The target is bacterial L-rhamnose mutarotase.

Target sequence: MPAPRTPRRVASVIRLRPEHAERYRELHRAVPGPVLDALSRAHVTNYSIFLRDHTLFAYFEYTGDDYEADMAAIAADPETQQWWTLTDPCQQPLDSAQPGERWVTGAELFPLY

Starting nanobody (both chains are numbered sequentially): EVQLQASGGGFVQPGGSLRLSCAASGATSSISVVGWFRQAPGKEREFVSAIIIKGSDSHYYADSVKGRFTISRDNSKNTVYLQMNSLRAEDTATYYCAWFGFTEERGRFAYWGQGTQVTVSS

Predicted structure:
């Protein structure tokens, strides 16, 4: 019996621009099927986005073998890129984000399986 | 940090051709994807094309440009090209390139070049 694959857990944060908050909520009522398919092909599961005040928190699990290759495939997907042109303007990276970053990844402090 | 220089825009008649270039300098080792985007005044930015530059060179195109535009790169230089043939008035826009990378520490990050204007007009 193969051992269960331990998923990589990724949690990240970005701010939601107040003038775009309603648009952002509306967009996420019906995320396009092809965008969901791209995430599934990249072995992304248990993906959730939470909003508190103007802060967005994302969490997902990754079970693939090559994280960089799978993330590159997501970014090269035309439907995903078109989706990001709608969602990216609604977001504001944290002041602590490095150049080019959008979502800032958090360190995992406490896992309970 | 990556710096990007996009160039090659200009005026062209319908049916004509242009080649855009996007040259990168700096620390490019974690860059995996290069994309071209365009934005006309009063419209949202639109995806045009992407190439995966790490590993095999997979190419992707928006439906509106398939068969007319070709993305490519020069491995001896950090430069990506967009060959635009059979240009139409609706291709008029400012064109931007972006370089995307991924690491465990940063997730998705992107560097954007300054735009280059493409105008297709009789």

Every structure and binding outcome here is a computed prediction, with no affinity measurement behind it.

## Design 1

Problem: If we make V33A+F109Y in the starting nanobody, our template, do we lose affinity?

Solution: Yes, predicted affinity falls sharply. In the template, Val33 in CDR1 rests on the target's helical Ala72, Ala75 and Ala76, and Phe109 in CDR3 lies against its loop residues Gly100 and Glu101. The variant has no reliable pose, and either edit could be responsible.

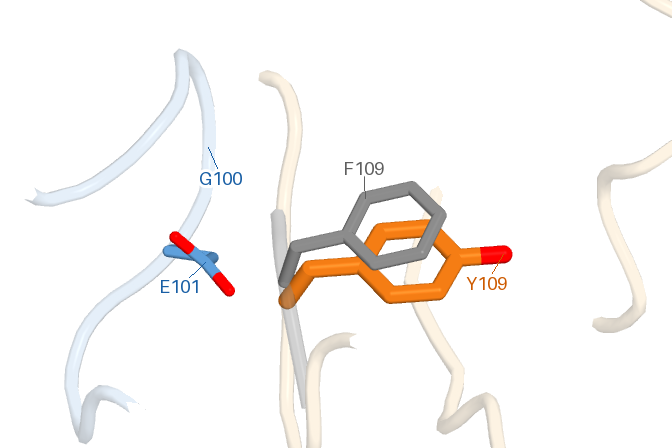
F109Y beside target Gly100 and Glu101, with the old side chain gray, the new one orange and target residues blue. These views use one predicted model apiece and draw its polar contacts as dashes; the text counts only contacts that most of the models share.

## Design 2

Problem: Does A50K+E104G sacrifice binding strength?

Solution: Yes, much of the predicted strength goes, along with any dependable pose. Ala50 in CDR2 touches target Ala76, where a long, charged lysine may not fit. Glycine also removes the salt bridge from CDR3's Glu104 to target Arg8. The two effects cannot be separated.

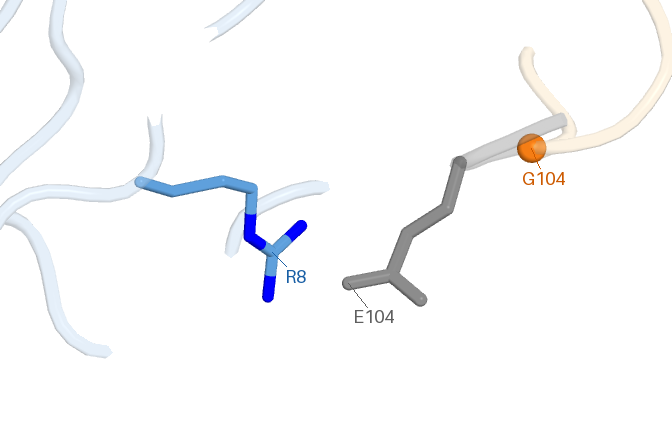
E104G near target Arg8, with the variant overlaid on the template's pose.

## Design 3

Problem: If V33Y+E105M were adopted, would it be worth keeping?

Solution: No, predicted binding declines steeply, and no convincing pose emerges. Glu105 in CDR3 only grazes target Glu101 and Thr105. Suspicion therefore falls on Tyr33, whose ring may be too large for the spot against the target's three alanines.

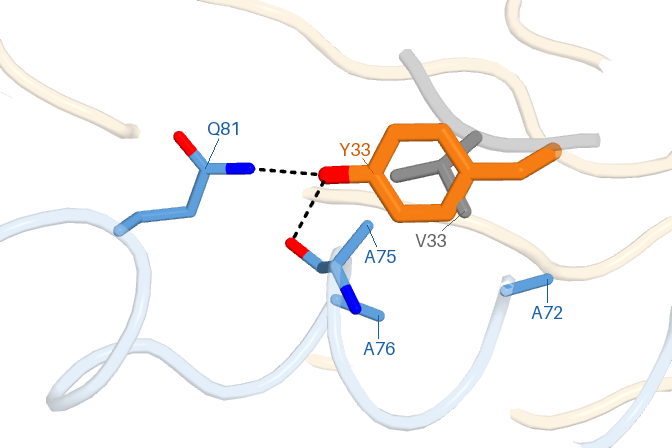
V33Y with target Ala72, Ala75, Ala76 and Gln81.

## Design 4

Problem: Is F100Y+R106K worth synthesizing for tighter binding?

Solution: Probably not; predicted binding looks unchanged. In CDR3, Tyr100 keeps phenylalanine's contact with target Gln81 and adds Ala75. Lys106 still lies against target Glu101 but lacks arginine's hydrogen bond to the Pro99 backbone. These conservative edits appear to trade small gains for small losses.

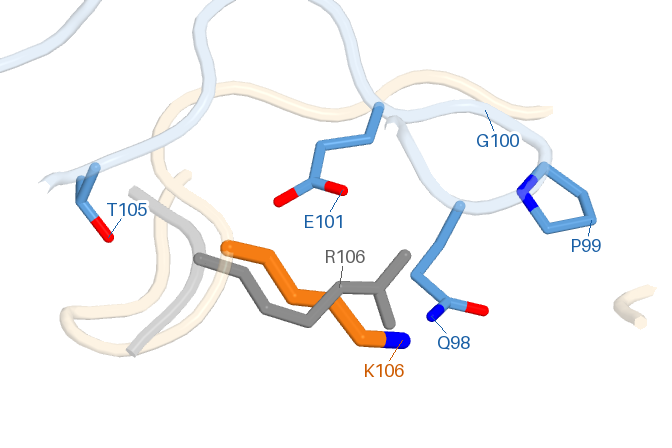
R106K with target Gln98, Pro99, Gly100, Glu101 and Thr105.

## Design 5

Problem: If we make F100K+A110L, do we lose affinity?

Solution: Yes, predicted affinity drops heavily, with no trustworthy pose. Lysine puts a charge where Phe100's ring meets target Gln81. Leucine adds bulk where CDR3's Ala110 forms a backbone-to-backbone hydrogen bond with target Gly100. Either could disrupt the fit.

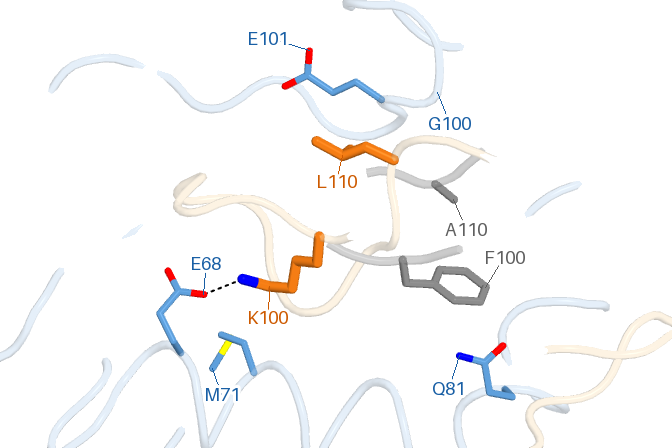
A110L+F100K with target Glu68, Met71, Gln81, Gly100 and Glu101.

## Design 6

Problem: Does A110G+Y111K sacrifice binding strength?

Solution: No, predicted strength is preserved. Gly110 keeps the backbone bond to target Gly100, which needs no side chain. At the end of CDR3, Lys111 gives up tyrosine's contact with target Pro99, apparently at little cost. The template stays.

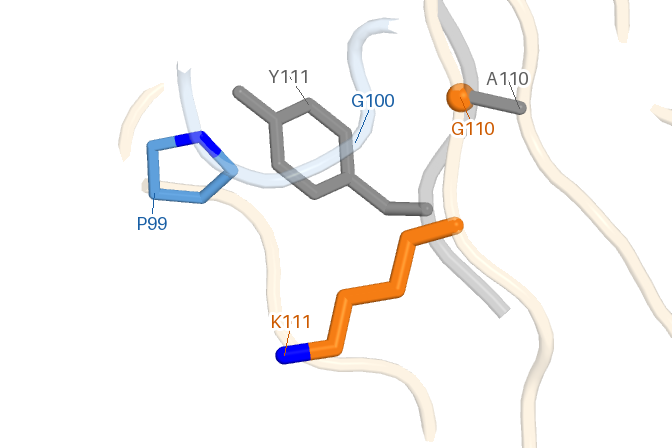
A110G+Y111K with target Pro99 and Gly100.

## Design 7

Problem: If V33S were adopted, would it be worth keeping?

Solution: No, predicted binding declines drastically, and this edit alone leaves the pose uncertain. Small, polar serine is a poor substitute for valine against the methyl groups of target Ala72, Ala75 and Ala76. Together with the alanine and tyrosine variants, this suggests the patch needs a medium-sized, nonpolar partner.

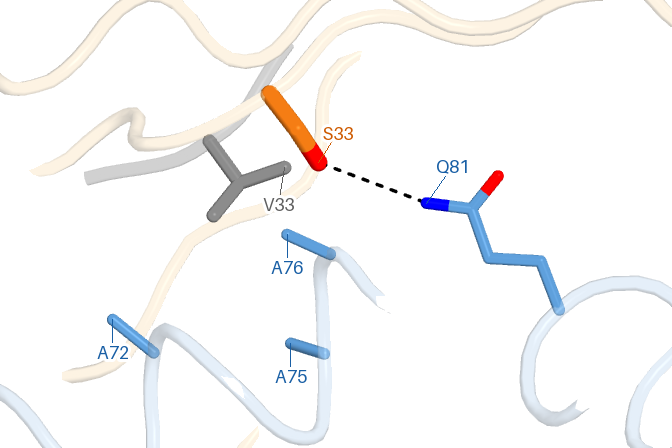
V33S with target Ala72, Ala75, Ala76 and Gln81.

## Design 8

Problem: Is Y111A worth synthesizing for tighter binding?

Solution: Probably not; the prediction hardly moves. Alanine loses Tyr111's contact with target Pro99, as lysine did. With the edit isolated, we can infer that this ring contributes little.

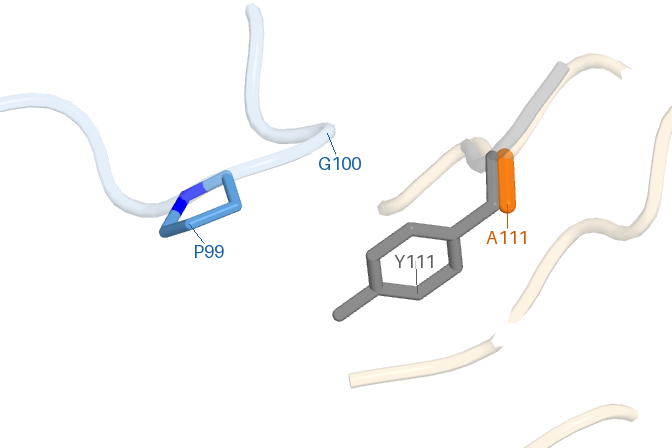
Y111A with target Pro99 and Gly100.

## Design 9

Problem: If we make A110V, do we lose affinity?

Solution: No, we gain predicted affinity, and this design becomes the template. Val110 keeps the backbone bond to target Gly100 and adds contact with Arg102. Nearby, binder Arg108 gains a backbone bond to that arginine, Phe100 reaches target Trp84, and Tyr111 meets target Gly100. Valine's compact, branched side chain may steady CDR3 against the target loop.

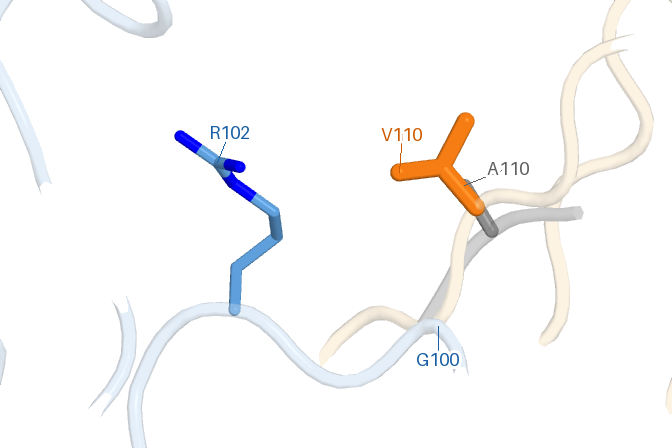
A110V with target Gly100 and Arg102.

## Design 10

Problem: Does E104D+R108T sacrifice binding strength?

Solution: No, computed strength holds. Asp104 forms a salt bridge with target Arg8, where the current template's Glu104 makes a backbone hydrogen bond. Thr108 loses arginine's contact with target Trp84 and salt bridge to Asp88, but hydrogen-bonds to the Trp103 backbone and removes a positive charge near Arg102. The exchanges seem to cancel, and neither edit is kept.

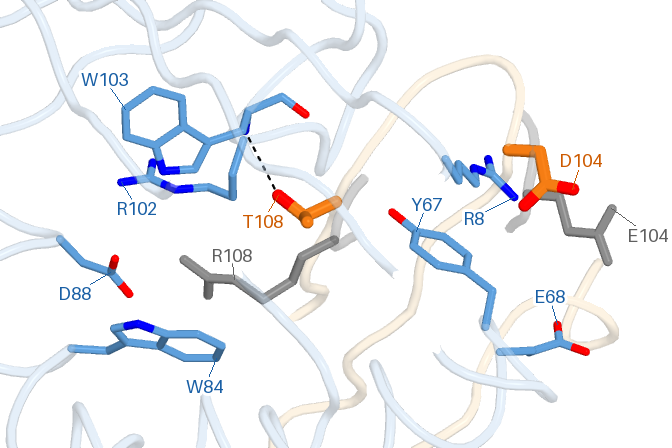
R108T+E104D with target Arg8, Tyr67, Glu68, Trp84, Asp88, Arg102 and Trp103.

## Design 11

Problem: If I52L+F109Y were adopted, would it be worth keeping?

Solution: Not especially; predicted binding barely changes. In CDR2, Leu52 touches target Ala72 where isoleucine touched Ala76, exchanging one small nonpolar contact for another. Tyr109 retains target Gly100 and Glu101 and reaches Gln98, without evident benefit.

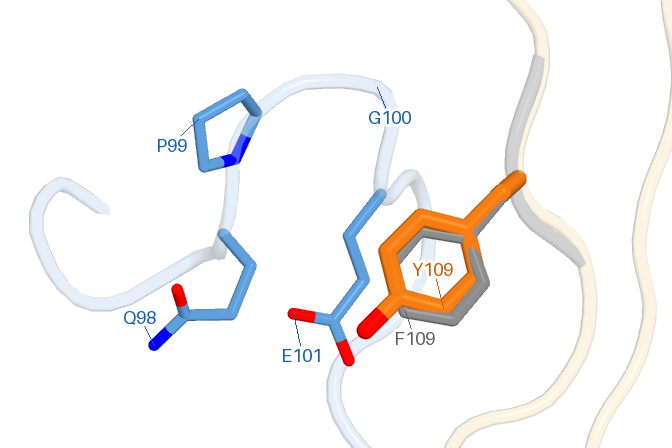
F109Y with target Gln98, Pro99, Gly100 and Glu101.

## Design 12

Problem: Is F100I+R106N worth synthesizing for tighter binding?

Solution: Probably not; modelled binding stays level. Ile100 loses the ring's packing against target Gln81 and Trp84. Shorter, neutral Asn106 loses the contact with target Gln98 and salt bridge to Glu101 that Arg106 makes in this template. The contacts do not explain why these losses cost so little.

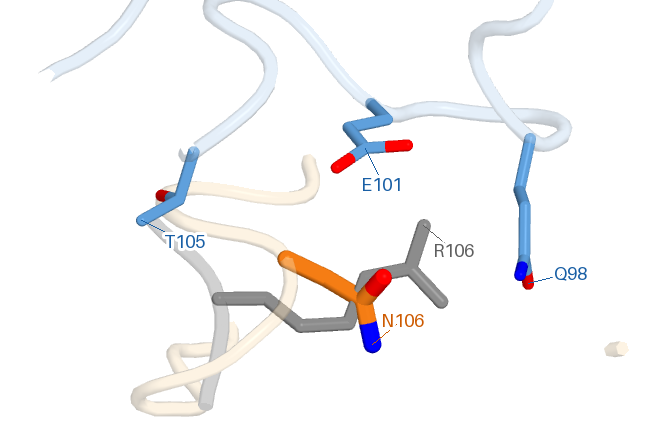
R106N with target Gln98, Glu101 and Thr105.

## Design 13

Problem: If we make F109Y alone, do we lose affinity?

Solution: No, predicted affinity is kept, though not improved, so the template stands. Tyr109 stays on target Gly100 but slips off Glu101, while binder Ile31 picks up target Glu68 and Ala69. The added hydroxyl appears harmless, which points toward V33A as the trouble in Design 1.

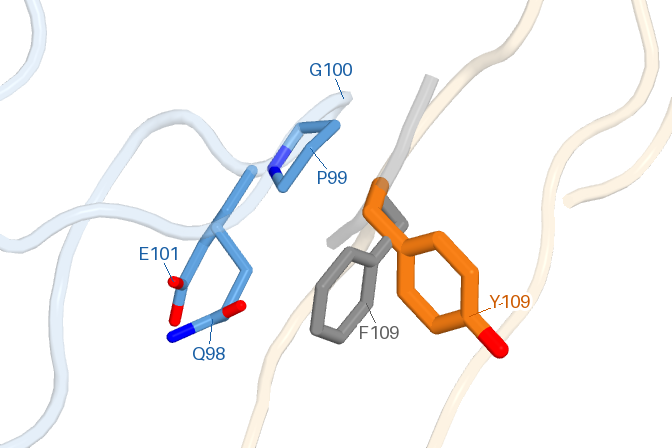
F109Y with target Gln98, Pro99, Gly100 and Glu101.

## Design 14

Problem: Does E105T+R108H sacrifice binding strength?

Solution: No, expected strength is about the same. Binder position 105 had little contact to lose. His108 only brushes the target, giving up arginine's hold on Trp84, Asp88 and the Arg102 backbone. As with threonine, relief of repulsion from target Arg102 may compensate. Neither edit is kept.

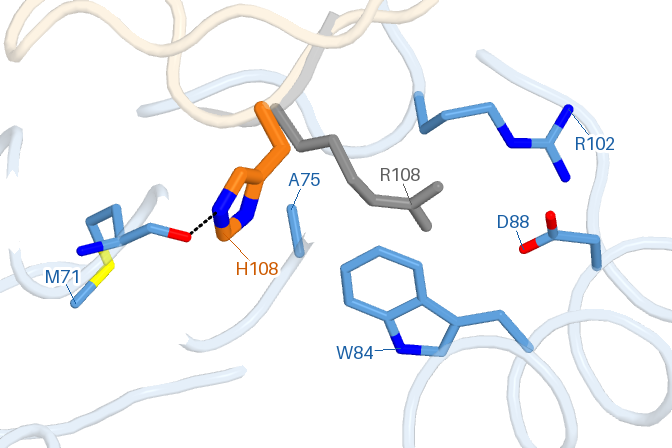
R108H with target Met71, Ala75, Trp84, Asp88 and Arg102.

## Design 15

Problem: If G107S+V110Y were adopted, would it be worth keeping?

Solution: No, predicted binding declines. Ser107 in CDR3 adds a hydrogen bond to target Thr105, and Tyr110 keeps valine's contacts with Gly100 and Arg102. However, binder Phe100 leaves target Trp84, and Arg108 loses its backbone bond to Arg102. Similar losses cost nothing in Design 13, so the cause is unclear; tyrosine's bulk or the loss of glycine's flexibility may matter.

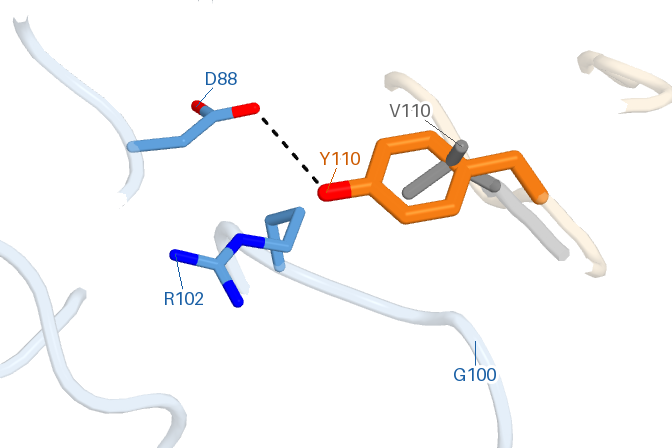
V110Y with target Asp88, Gly100 and Arg102.

## Design 16

Problem: Is G101K+F109Y worth synthesizing for tighter binding?

Solution: Yes, it is predicted to bind better, and both edits enter the template. Tyr109 now hydrogen-bonds to target Gln98 while covering Gly100 and Glu101. Binder Ile31 and Glu104 reach target Glu68, although Arg108 loses its bonds to Asp88 and Arg102. Since F109Y alone was neutral, the gain appears to need Lys101. Like the glycine it replaces, this lysine makes no lasting target contact, so it may act by reshaping CDR3.

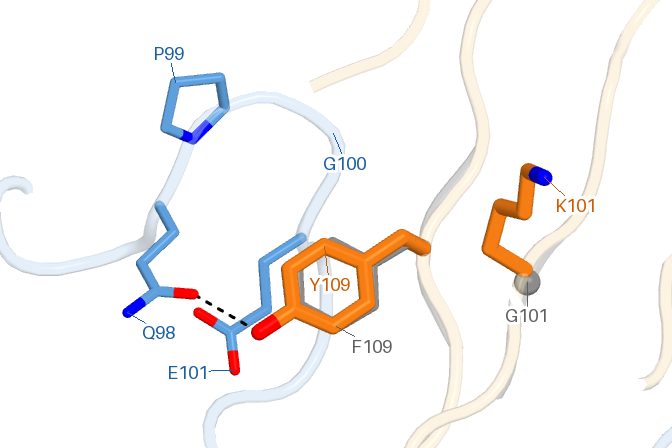
F109Y+G101K with target Gln98, Pro99, Gly100 and Glu101.

## Design 17

Problem: If we make T103S+E104Y, do we lose affinity?

Solution: No, predicted affinity rises, and both edits are kept. In CDR3, Ser103 only skims the target near Glu68, much as threonine did. Tyr104 retains the backbone hydrogen bond to target Arg8, loses the one to Glu68, and lays its ring against Arg8 and Tyr67. Aromatic rings pair well with both side chains, making this the likelier source of the gain, though neither edit is tested alone.

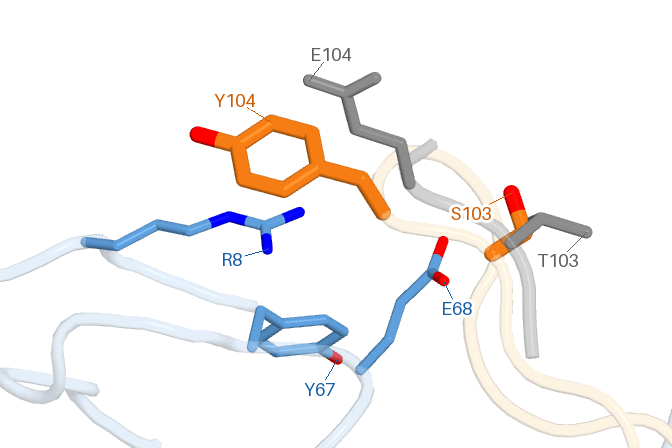
E104Y+T103S with target Arg8, Tyr67 and Glu68.

## What the target wants

The best design carries G101K+T103S+E104Y+F109Y+A110V. It has a confidently modelled interface and is predicted to bind far better than the starting nanobody.

Final sequence: EVQLQASGGGFVQPGGSLRLSCAASGATSSISVVGWFRQAPGKEREFVSAIIIKGSDSHYYADSVKGRFTISRDNSKNTVYLQMNSLRAEDTATYYCAWFKFSYERGRYVYWGQGTQVTVSS

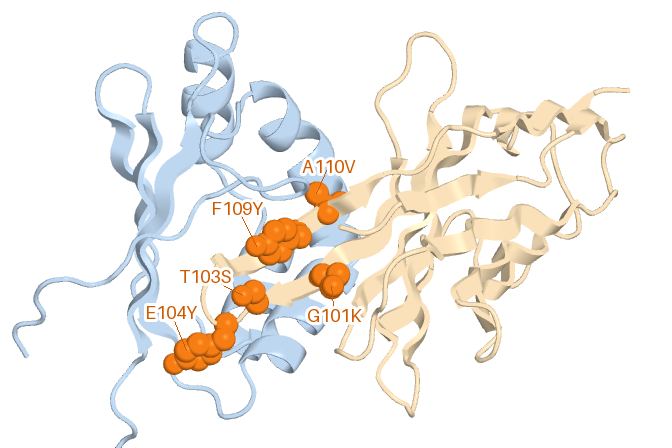
The final complex, with the target pale blue, the binder pale orange and side chains that differ from the start as orange spheres.

The predictions favor nonpolar cover for the target's helical Ala72, Ala75 and Ala76, above all from binder Val33, supported by Ile52 and Phe102. Framework Phe37, Arg45, Phe47 and Tyr60 extend the interface toward target Pro78, Gln81, Gln82 and Thr85, though none of them is varied here.

Along the target loop from Gln98 to Arg102, the predictions favor a backbone hydrogen bond and a compact valine at binder position 110, with Tyr109 paired with Lys101. Near target Arg8 and Tyr67, they favor Tyr104, tested together with Ser103. Binder positions 105, 106, 108 and 111 tolerate the substitutions seen in otherwise neutral designs, and the salt bridges from 106 and 108 look dispensable.

The clearest thing to avoid is a much smaller, polar or bulky residue at binder position 33. Lysine at 50 or 100, glycine at 104, serine at 107, and leucine or tyrosine at 110 also call for caution, although each appears only in a paired edit with weaker predicted binding.